Side-chain replacements in a nanobody directed at a UPF0033 domain

A surface that mixes hydrophobic side chains with charged ones poses a problem for a binder, which must cover the former without burying the latter away from water or a suitable partner. The target here, a UPF0033 domain-containing protein from Pseudomonadota, presented such a surface across its strands, helices and loops.

The target sequence was: MSLDSIPCDLFVDISGTDCAVPFSKLNDAIKVLQPGQTLMAVSKKQALQNDIPAFCRQRQLQMVEQGEIDGQFYFLLKLQSE

The binder was a nanobody (VHH), with three recognition loops, CDR1 to CDR3, and this starting sequence: EVQLVESGGGLVQPGRSLTLSCAASGFTISLAYVGWYRQAPGKQRELVAAIQYRRTYYADSVKGRFTISRDNAKNSIYLQMNSLRPEDTALYYCAISDIYLPSDFGAIIDPYWGQGTQVTVSS

Predicted starting complex, target first:
Amino acid sequence: MSLDSIPCDLFVDISGTDCAVPFSKLNDAIKVLQPGQTLMAVSKKQALQNDIPAFCRQRQLQMVEQGEIDGQFYFLLKLQSE
Amino acid sequence: EVQLVESGGGLVQPGRSLTLSCAASGFTISLAYVGWYRQAPGKQRELVAAIQYRRTYYADSVKGRFTISRDNAKNSIYLQMNSLRPEDTALYYCAISDIYLPSDFGAIIDPYWGQGTQVTVSS
């Protein structure tokens, strides 16, 4: 199964942030989502497994799926209706 | 700081080939959107070729002649341009972004741009 086979409306790579927390990239991505659309966040860093669920609880985001494909950790998030 | 440095442009005769290179620093390109755009004088910038992870896109005007590639080890992006035509004359830019729309290779968010390298195809 390839990362490409998971449908999403928006893709963001959150693995490359040097001095900023990965949430700044997620906040930028969320600004362009419409309610009901999905965002795929991908990272090479394993440590985000606990941080992303906490982030979602503070937003109108539902974690639909998470996992590992091709050595990348992915988080499929959905912007809930207002 | 993110920097993109394009190279490989020049003046060539129709039917010849050029290879454009884009070296990225301050940004890891392996999962990012990477693309080549061009802008001819008096025209809007247009997408020429792009990579989204393992998927590639080519504009109809360059299909079969141009090939985009990515070298993750060198953190570099290439555009092989074969069978060049006068209408390929333009300033060519590489672009990268962490955020993109999988359904639209031309819709990227907060891209970083290089300064451009000129390609001129003329007799």

All structures and outcomes were computed rather than measured, each effect resting on a structure prediction model's score for the interface. Every variant was made from, and compared with, the parent sequence, meaning the best design up to that point.

The first variant combined Ser30→Gly in CDR1 with Tyr100→Asn and Pro102→Glu in CDR3, and predicted binding was greatly reduced. In the parent, Ser30 hydrogen-bonded to target Lys44, Tyr100 lay against target Phe11 and paired with its backbone, and Pro102 rested on target Cys8 and Leu10. The variant could not be placed reliably on the target, and no single replacement could be blamed.

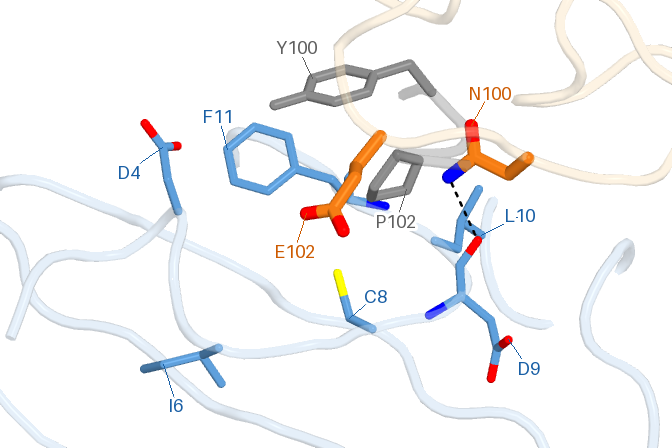
Pro102→Glu and Tyr100→Asn are shown near target Cys8, Leu10 and Phe11, with old side chains gray, new ones orange and target residues blue. Dashes in these pictures mark polar contacts in a single prediction; the text follows the consensus of the predictions, so the two can differ.

The CDR3 replacements Asp98→Glu, Tyr100→Trp and Asp110→Asn were together predicted to be tolerated, with essentially no change. Glu98 kept the salt bridge to target Lys25 and the backbone hydrogen bond to target Asp13, while Trp100 engaged target Phe11 as tyrosine had. Close approaches of like charges at target Asp13 and Asp28 disappeared, but the set brought no net gain, and the parent was retained.

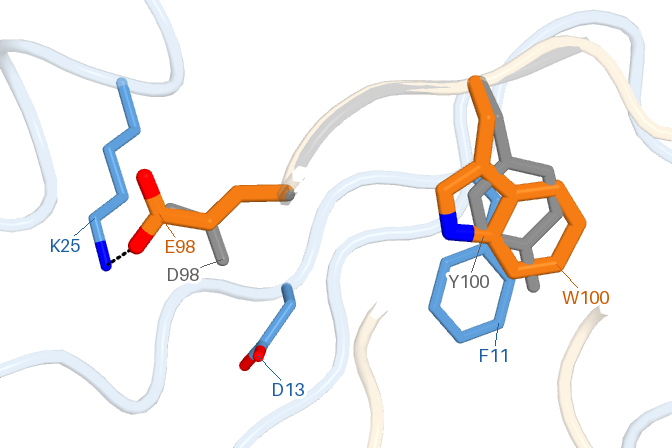
Asp98→Glu and Tyr100→Trp are shown with target Phe11, Asp13 and Lys25.

Tyr53→Arg, in CDR2, was disfavored by the calculation. The tyrosine had leaned on target Leu3 and Asp4 and hydrogen-bonded to target Asp70, whereas arginine gave no dependable model of the complex. Despite the nearby acids, this position probably needed a more hydrophobic side chain.

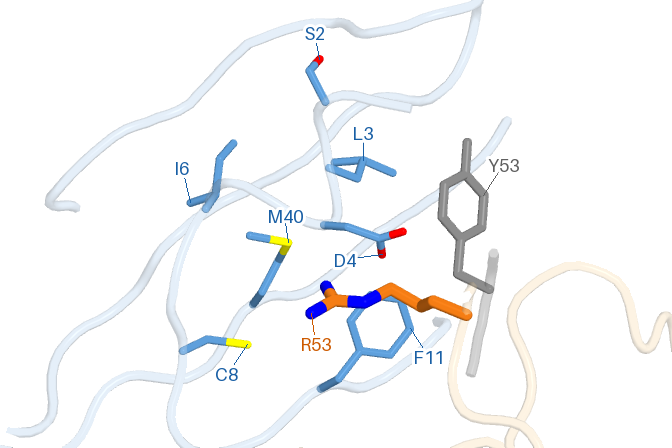
Tyr53→Arg is shown with target Leu3, Asp4 and Phe11.

With Tyr53→Leu at the same position, predicted binding was improved. Leucine gave up the hydrogen bond to target Asp70, but kept the contacts with target Leu3 and Asp4 and also reached target Phe11. The binder's neighboring Arg54 gained a backbone hydrogen bond with target Asp4. A compact nonpolar side chain apparently fitted this patch better, and the variant became the parent sequence.

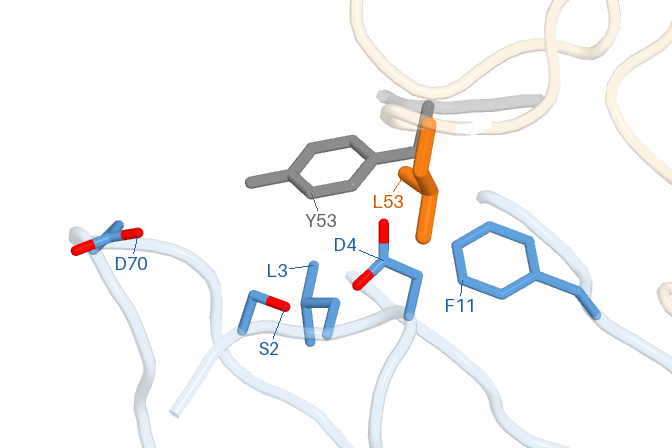
Tyr53→Leu appears among target Leu3, Asp4, Phe11 and Asp70.

The CDR2 variant Arg55→Tyr was expected to be a much weaker binder. Arg55 had only grazed target Asp4, yet with tyrosine the nanobody had no well-defined placement. So slight a contact did not explain the loss, although attraction between arginine and the acidic surface may have mattered.

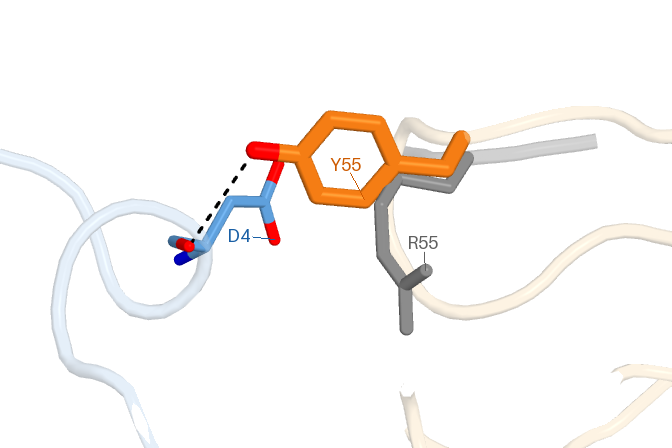
Arg55→Tyr is drawn beside target Asp4.

Arg54→Asn, one residue earlier in the loop, was inferior by the score. Asparagine preserved the backbone hydrogen bond with target Asp4 but lost the salt bridge to target Asp70. That ion pair, which a short neutral amide cannot form, was the likely source of the difference.

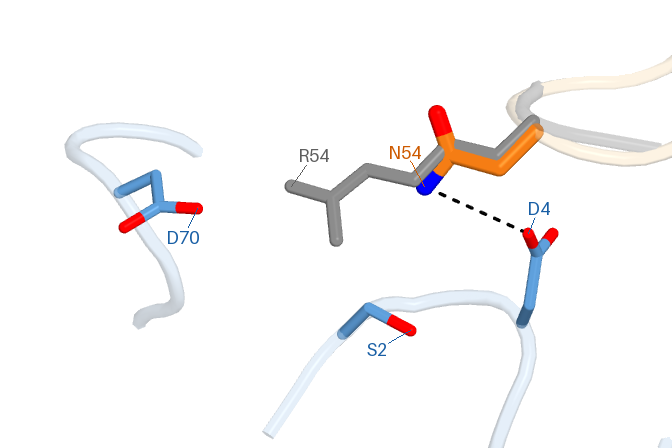
Arg54→Asn is shown with target Ser2, Asp4 and Asp70.

Ser30→Arg, Leu53→Phe and Ile109→Arg, one in each CDR, were jointly predicted to be severely damaging. The parent's Ser30 had bonded to target Lys44, its Leu53 had fitted against target Leu3, Asp4 and Phe11, and its Ile109 had brushed target Leu10 and Val32. No credible complex emerged. Repulsion between Arg30 and the target lysine was one possible cause, and crowding by the new ring another.

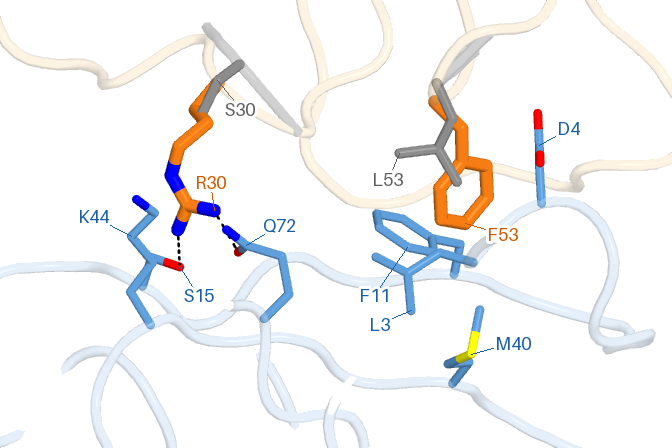
Leu53→Phe and Ser30→Arg appear with target Leu3, Asp4, Phe11 and Lys44.

Tyr100→Val alone, in CDR3, sharply reduced predicted binding. Tyrosine had met target Phe11 through both packing and a backbone hydrogen bond, while the valine variant could not be positioned with any certainty. A short, branched side chain presumably could not stand in for the broad aromatic ring.

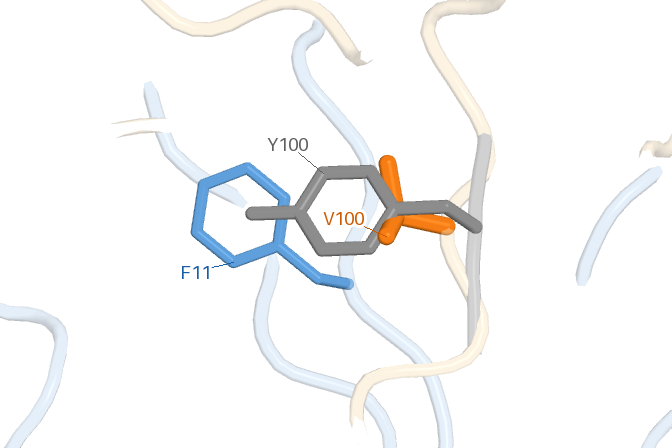
Tyr100→Val is drawn beside target Phe11.

The combination of Leu31→Glu in CDR1, Arg54→Asn and Tyr100→Phe was strongly disfavored by the calculation. Leu31 had nestled against target Asp13, Val42 and Gln72, Arg54 had paired with target Asp70, and Tyr100 had covered target Phe11. The new contacts were too uncertain to interpret. Asn54 had already been unfavorable alone, and a carboxylate near target Asp13 plausibly added to the cost; the effect of phenylalanine could not be separated.

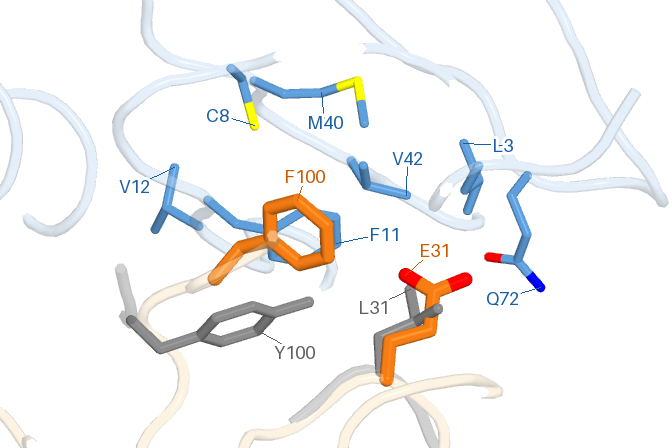
Leu31→Glu and Tyr100→Phe are shown near target Phe11, Val42 and Gln72, with the variant superimposed on the parent's position.

A variant carrying Arg55→Glu, Tyr100→Arg and Pro102→Gln was far inferior by the score. It reversed a charge near target Asp4 and put strongly polar side chains where Tyr100 and Pro102 had together covered target Cys8, Leu10 and Phe11. Either kind of change could have contributed, but there was no trustworthy structure to examine.

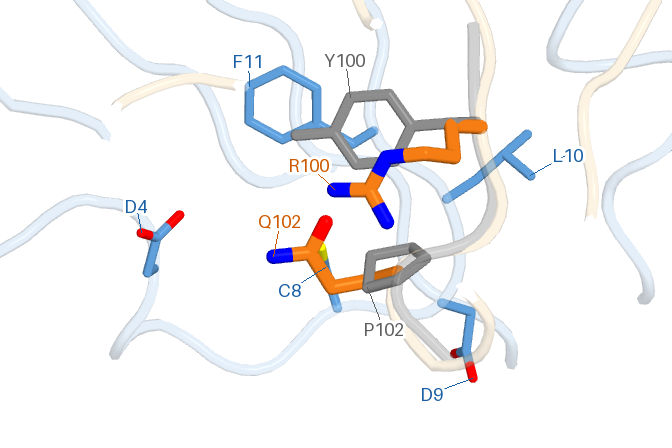
Pro102→Gln and Tyr100→Arg appear with target Cys8, Asp9, Leu10 and Phe11.

Tyr100→Leu was predicted to be highly damaging. Leucine still touched target Phe11 and kept the backbone hydrogen bond, so the local contacts did not account for the result. Elsewhere, binder Leu53 lost target Leu3 and binder Pro102 lost target Cys8, although binder Arg54 and Ile99 gained packing and binder Asp98 no longer held its charge close to target Asp13. The ring may therefore have helped to seat the interface as a whole.

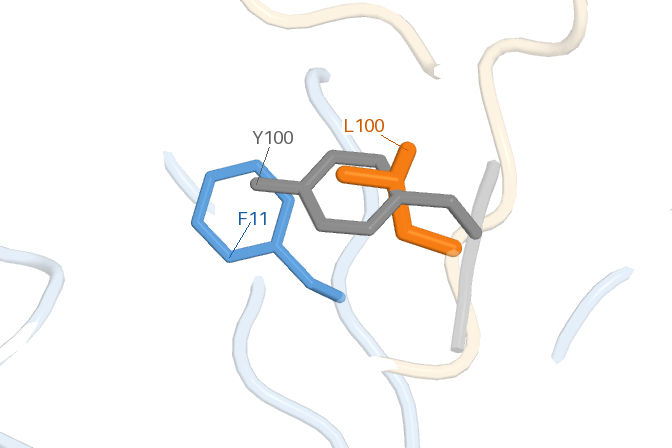
Tyr100→Leu is shown next to target Phe11.

Predicted binding was reduced by Val34→Met in CDR1. Neither residue made a persistent contact with the target, so the interface offered no direct explanation. The longer side chain might have disturbed the nanobody's own packing beneath its loops.

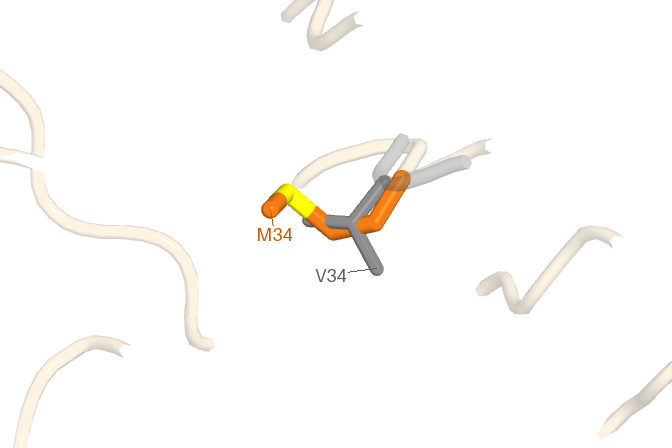
Val34→Met is shown with no target residue near enough to be drawn.

With Leu31→Phe, the nanobody was expected to be a far weaker binder. Leucine had fitted against target Asp13, Val42 and Gln72, but phenylalanine yielded no convincing bound arrangement. Because both side chains are hydrophobic, size or shape was the more likely constraint.

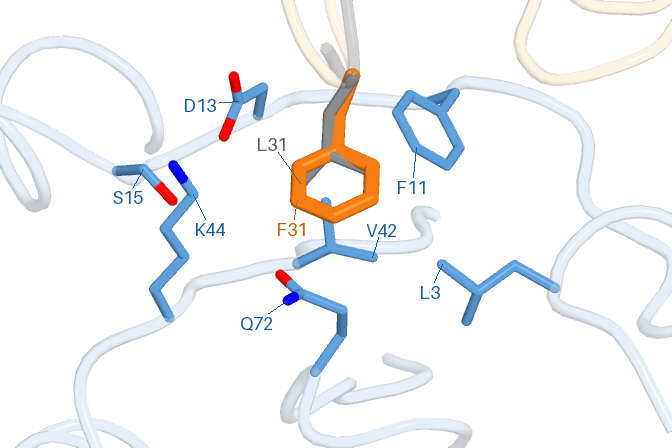
Leu31→Phe appears among target Phe11, Asp13, Val42 and Gln72.

When Leu31→Phe was combined with Leu53→Trp and Arg54→Lys, predicted binding was again greatly reduced. Large rings replaced the leucines facing target Val42 and Leu3, lysine replaced the arginine paired with target Asp70, and the binding geometry became uncertain. Since Phe31 alone had caused a large loss, little could be inferred about the other two replacements.

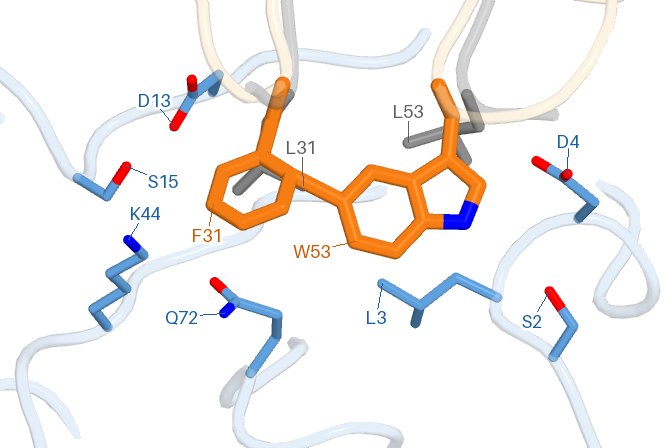
Leu31→Phe and Leu53→Trp are drawn with target Leu3, Asp4, Asp13 and Gln72.

Leu31→His and Arg54→Tyr, together with Leu101→His in CDR3, were heavily disfavored by the calculation. His31 stayed against target Asp13 and Gln72 but lost target Val42. Tyr54 merely skimmed target Asp4 and made no salt bridge to target Asp70. His101 exchanged packing against target Leu10 for a hydrogen bond to the backbone of target Asp9. That bond seemingly could not repay the combined loss of nonpolar contact and charge pairing.

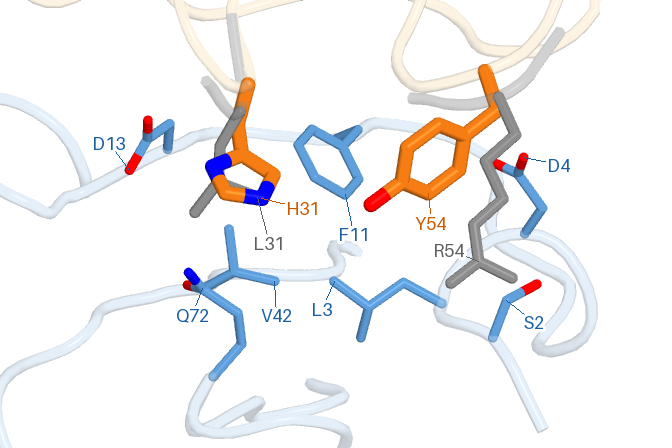
Leu31→His and Arg54→Tyr are shown with target Asp4, Asp13, Val42 and Gln72.

The CDR3 replacement Ile99→Gly was markedly inferior by the score. Isoleucine had rested on the target strand residues Leu10 and Val12, and without it no reliable complex was predicted. Glycine removes the side chain and loosens the backbone, and both effects may have counted at a position flanked by backbone hydrogen bonds to the target.

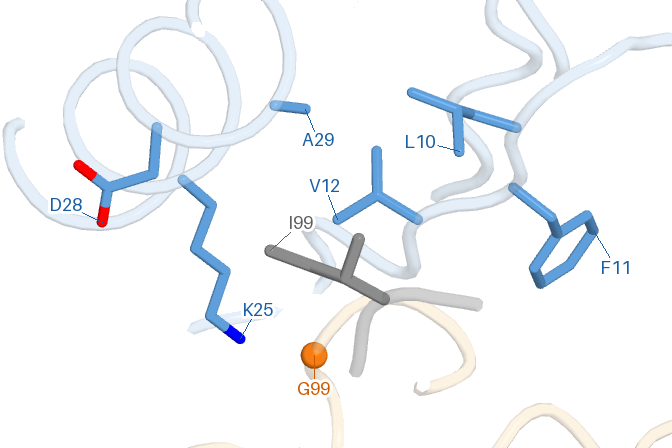
Ile99→Gly appears with target Leu10, Val12, Asp28 and Ala29.

Gln52→Arg in CDR2, with Asp98→Arg and Leu101→Trp in CDR3, was predicted to be advantageous. Asp98 had formed a salt bridge to target Lys25 while lying close to the like charge of target Asp13. Arg98 instead formed a salt bridge to that aspartate, kept the backbone pairing with it and the packing against the lysine, and added hydrogen bonds to the backbone of target Asp13 and Ser15. Trp101 retained target Leu10 and extended to target Val32, whereas Arg52, at a position previously without lasting contact, only brushed target Asp4. Binder Leu31 also gained target Ser43, and binder Ile99 gained target Asp28 and Ala29. Better charge matching and wider hydrophobic coverage were plausible causes, but no replacement was tested alone. All three were carried forward.

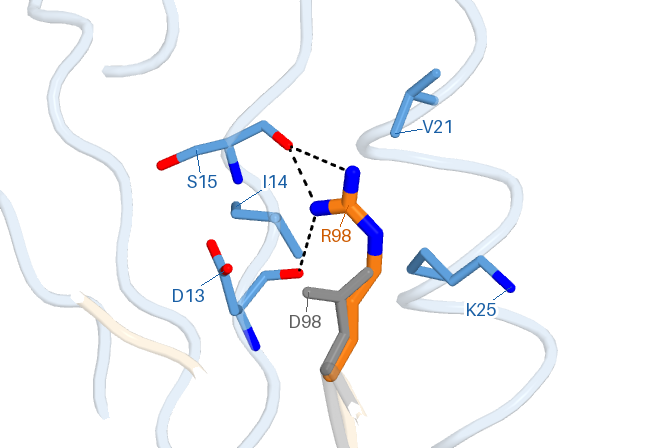
Asp98→Arg is shown with target Asp13, Ser15 and Lys25.

The best design overall thus carried Gln52→Arg, Tyr53→Leu, Asp98→Arg and Leu101→Trp. It was far superior to the starting design by the score, and its interface was modelled with moderate confidence.

Its sequence was: EVQLVESGGGLVQPGRSLTLSCAASGFTISLAYVGWYRQAPGKQRELVAAIRLRRTYYADSVKGRFTISRDNAKNSIYLQMNSLRPEDTALYYCAISRIYWPSDFGAIIDPYWGQGTQVTVSS

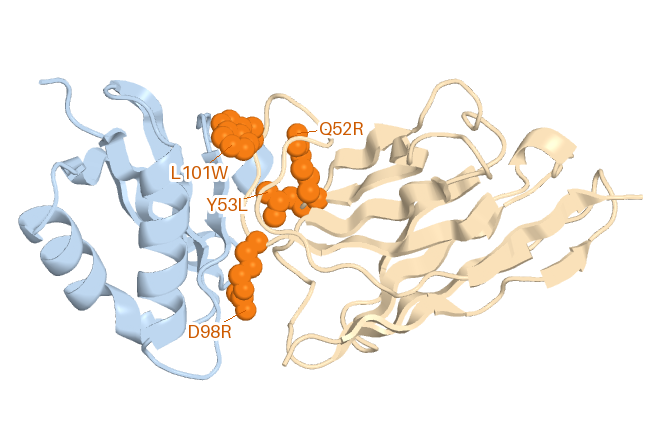
The whole final complex is shown with the target pale blue, the binder pale orange and the side chains that differ from the start as orange spheres.

Taken together, the predictions favored a CDR3 that ran along the target strand, with binder positions 98 and 100 hydrogen-bonded through the backbone to target Asp13 and Phe11. They favored a hydrophobic side chain such as isoleucine at 99 and a large aromatic one at 100, either tyrosine or, in one combination, tryptophan. The best design also had arginine at 98 facing target Asp13, and tryptophan at 101 and proline at 102 over target Leu10, although their separate contributions remained unknown.

In the binder's other loops, the calculations preferred leucine at 31 and 53, against target Val42 and Leu3 respectively, and arginine at 54 and 55, toward target Asp70 and Asp4. The replacements they advised against individually were phenylalanine at 31, methionine at 34, arginine at 53, asparagine at 54, tyrosine at 55, glycine at 99, and valine or leucine at 100. Predicted binding was best when nonpolar side chains matched their patches in shape and positive charges met the surrounding aspartates without displacing that packing.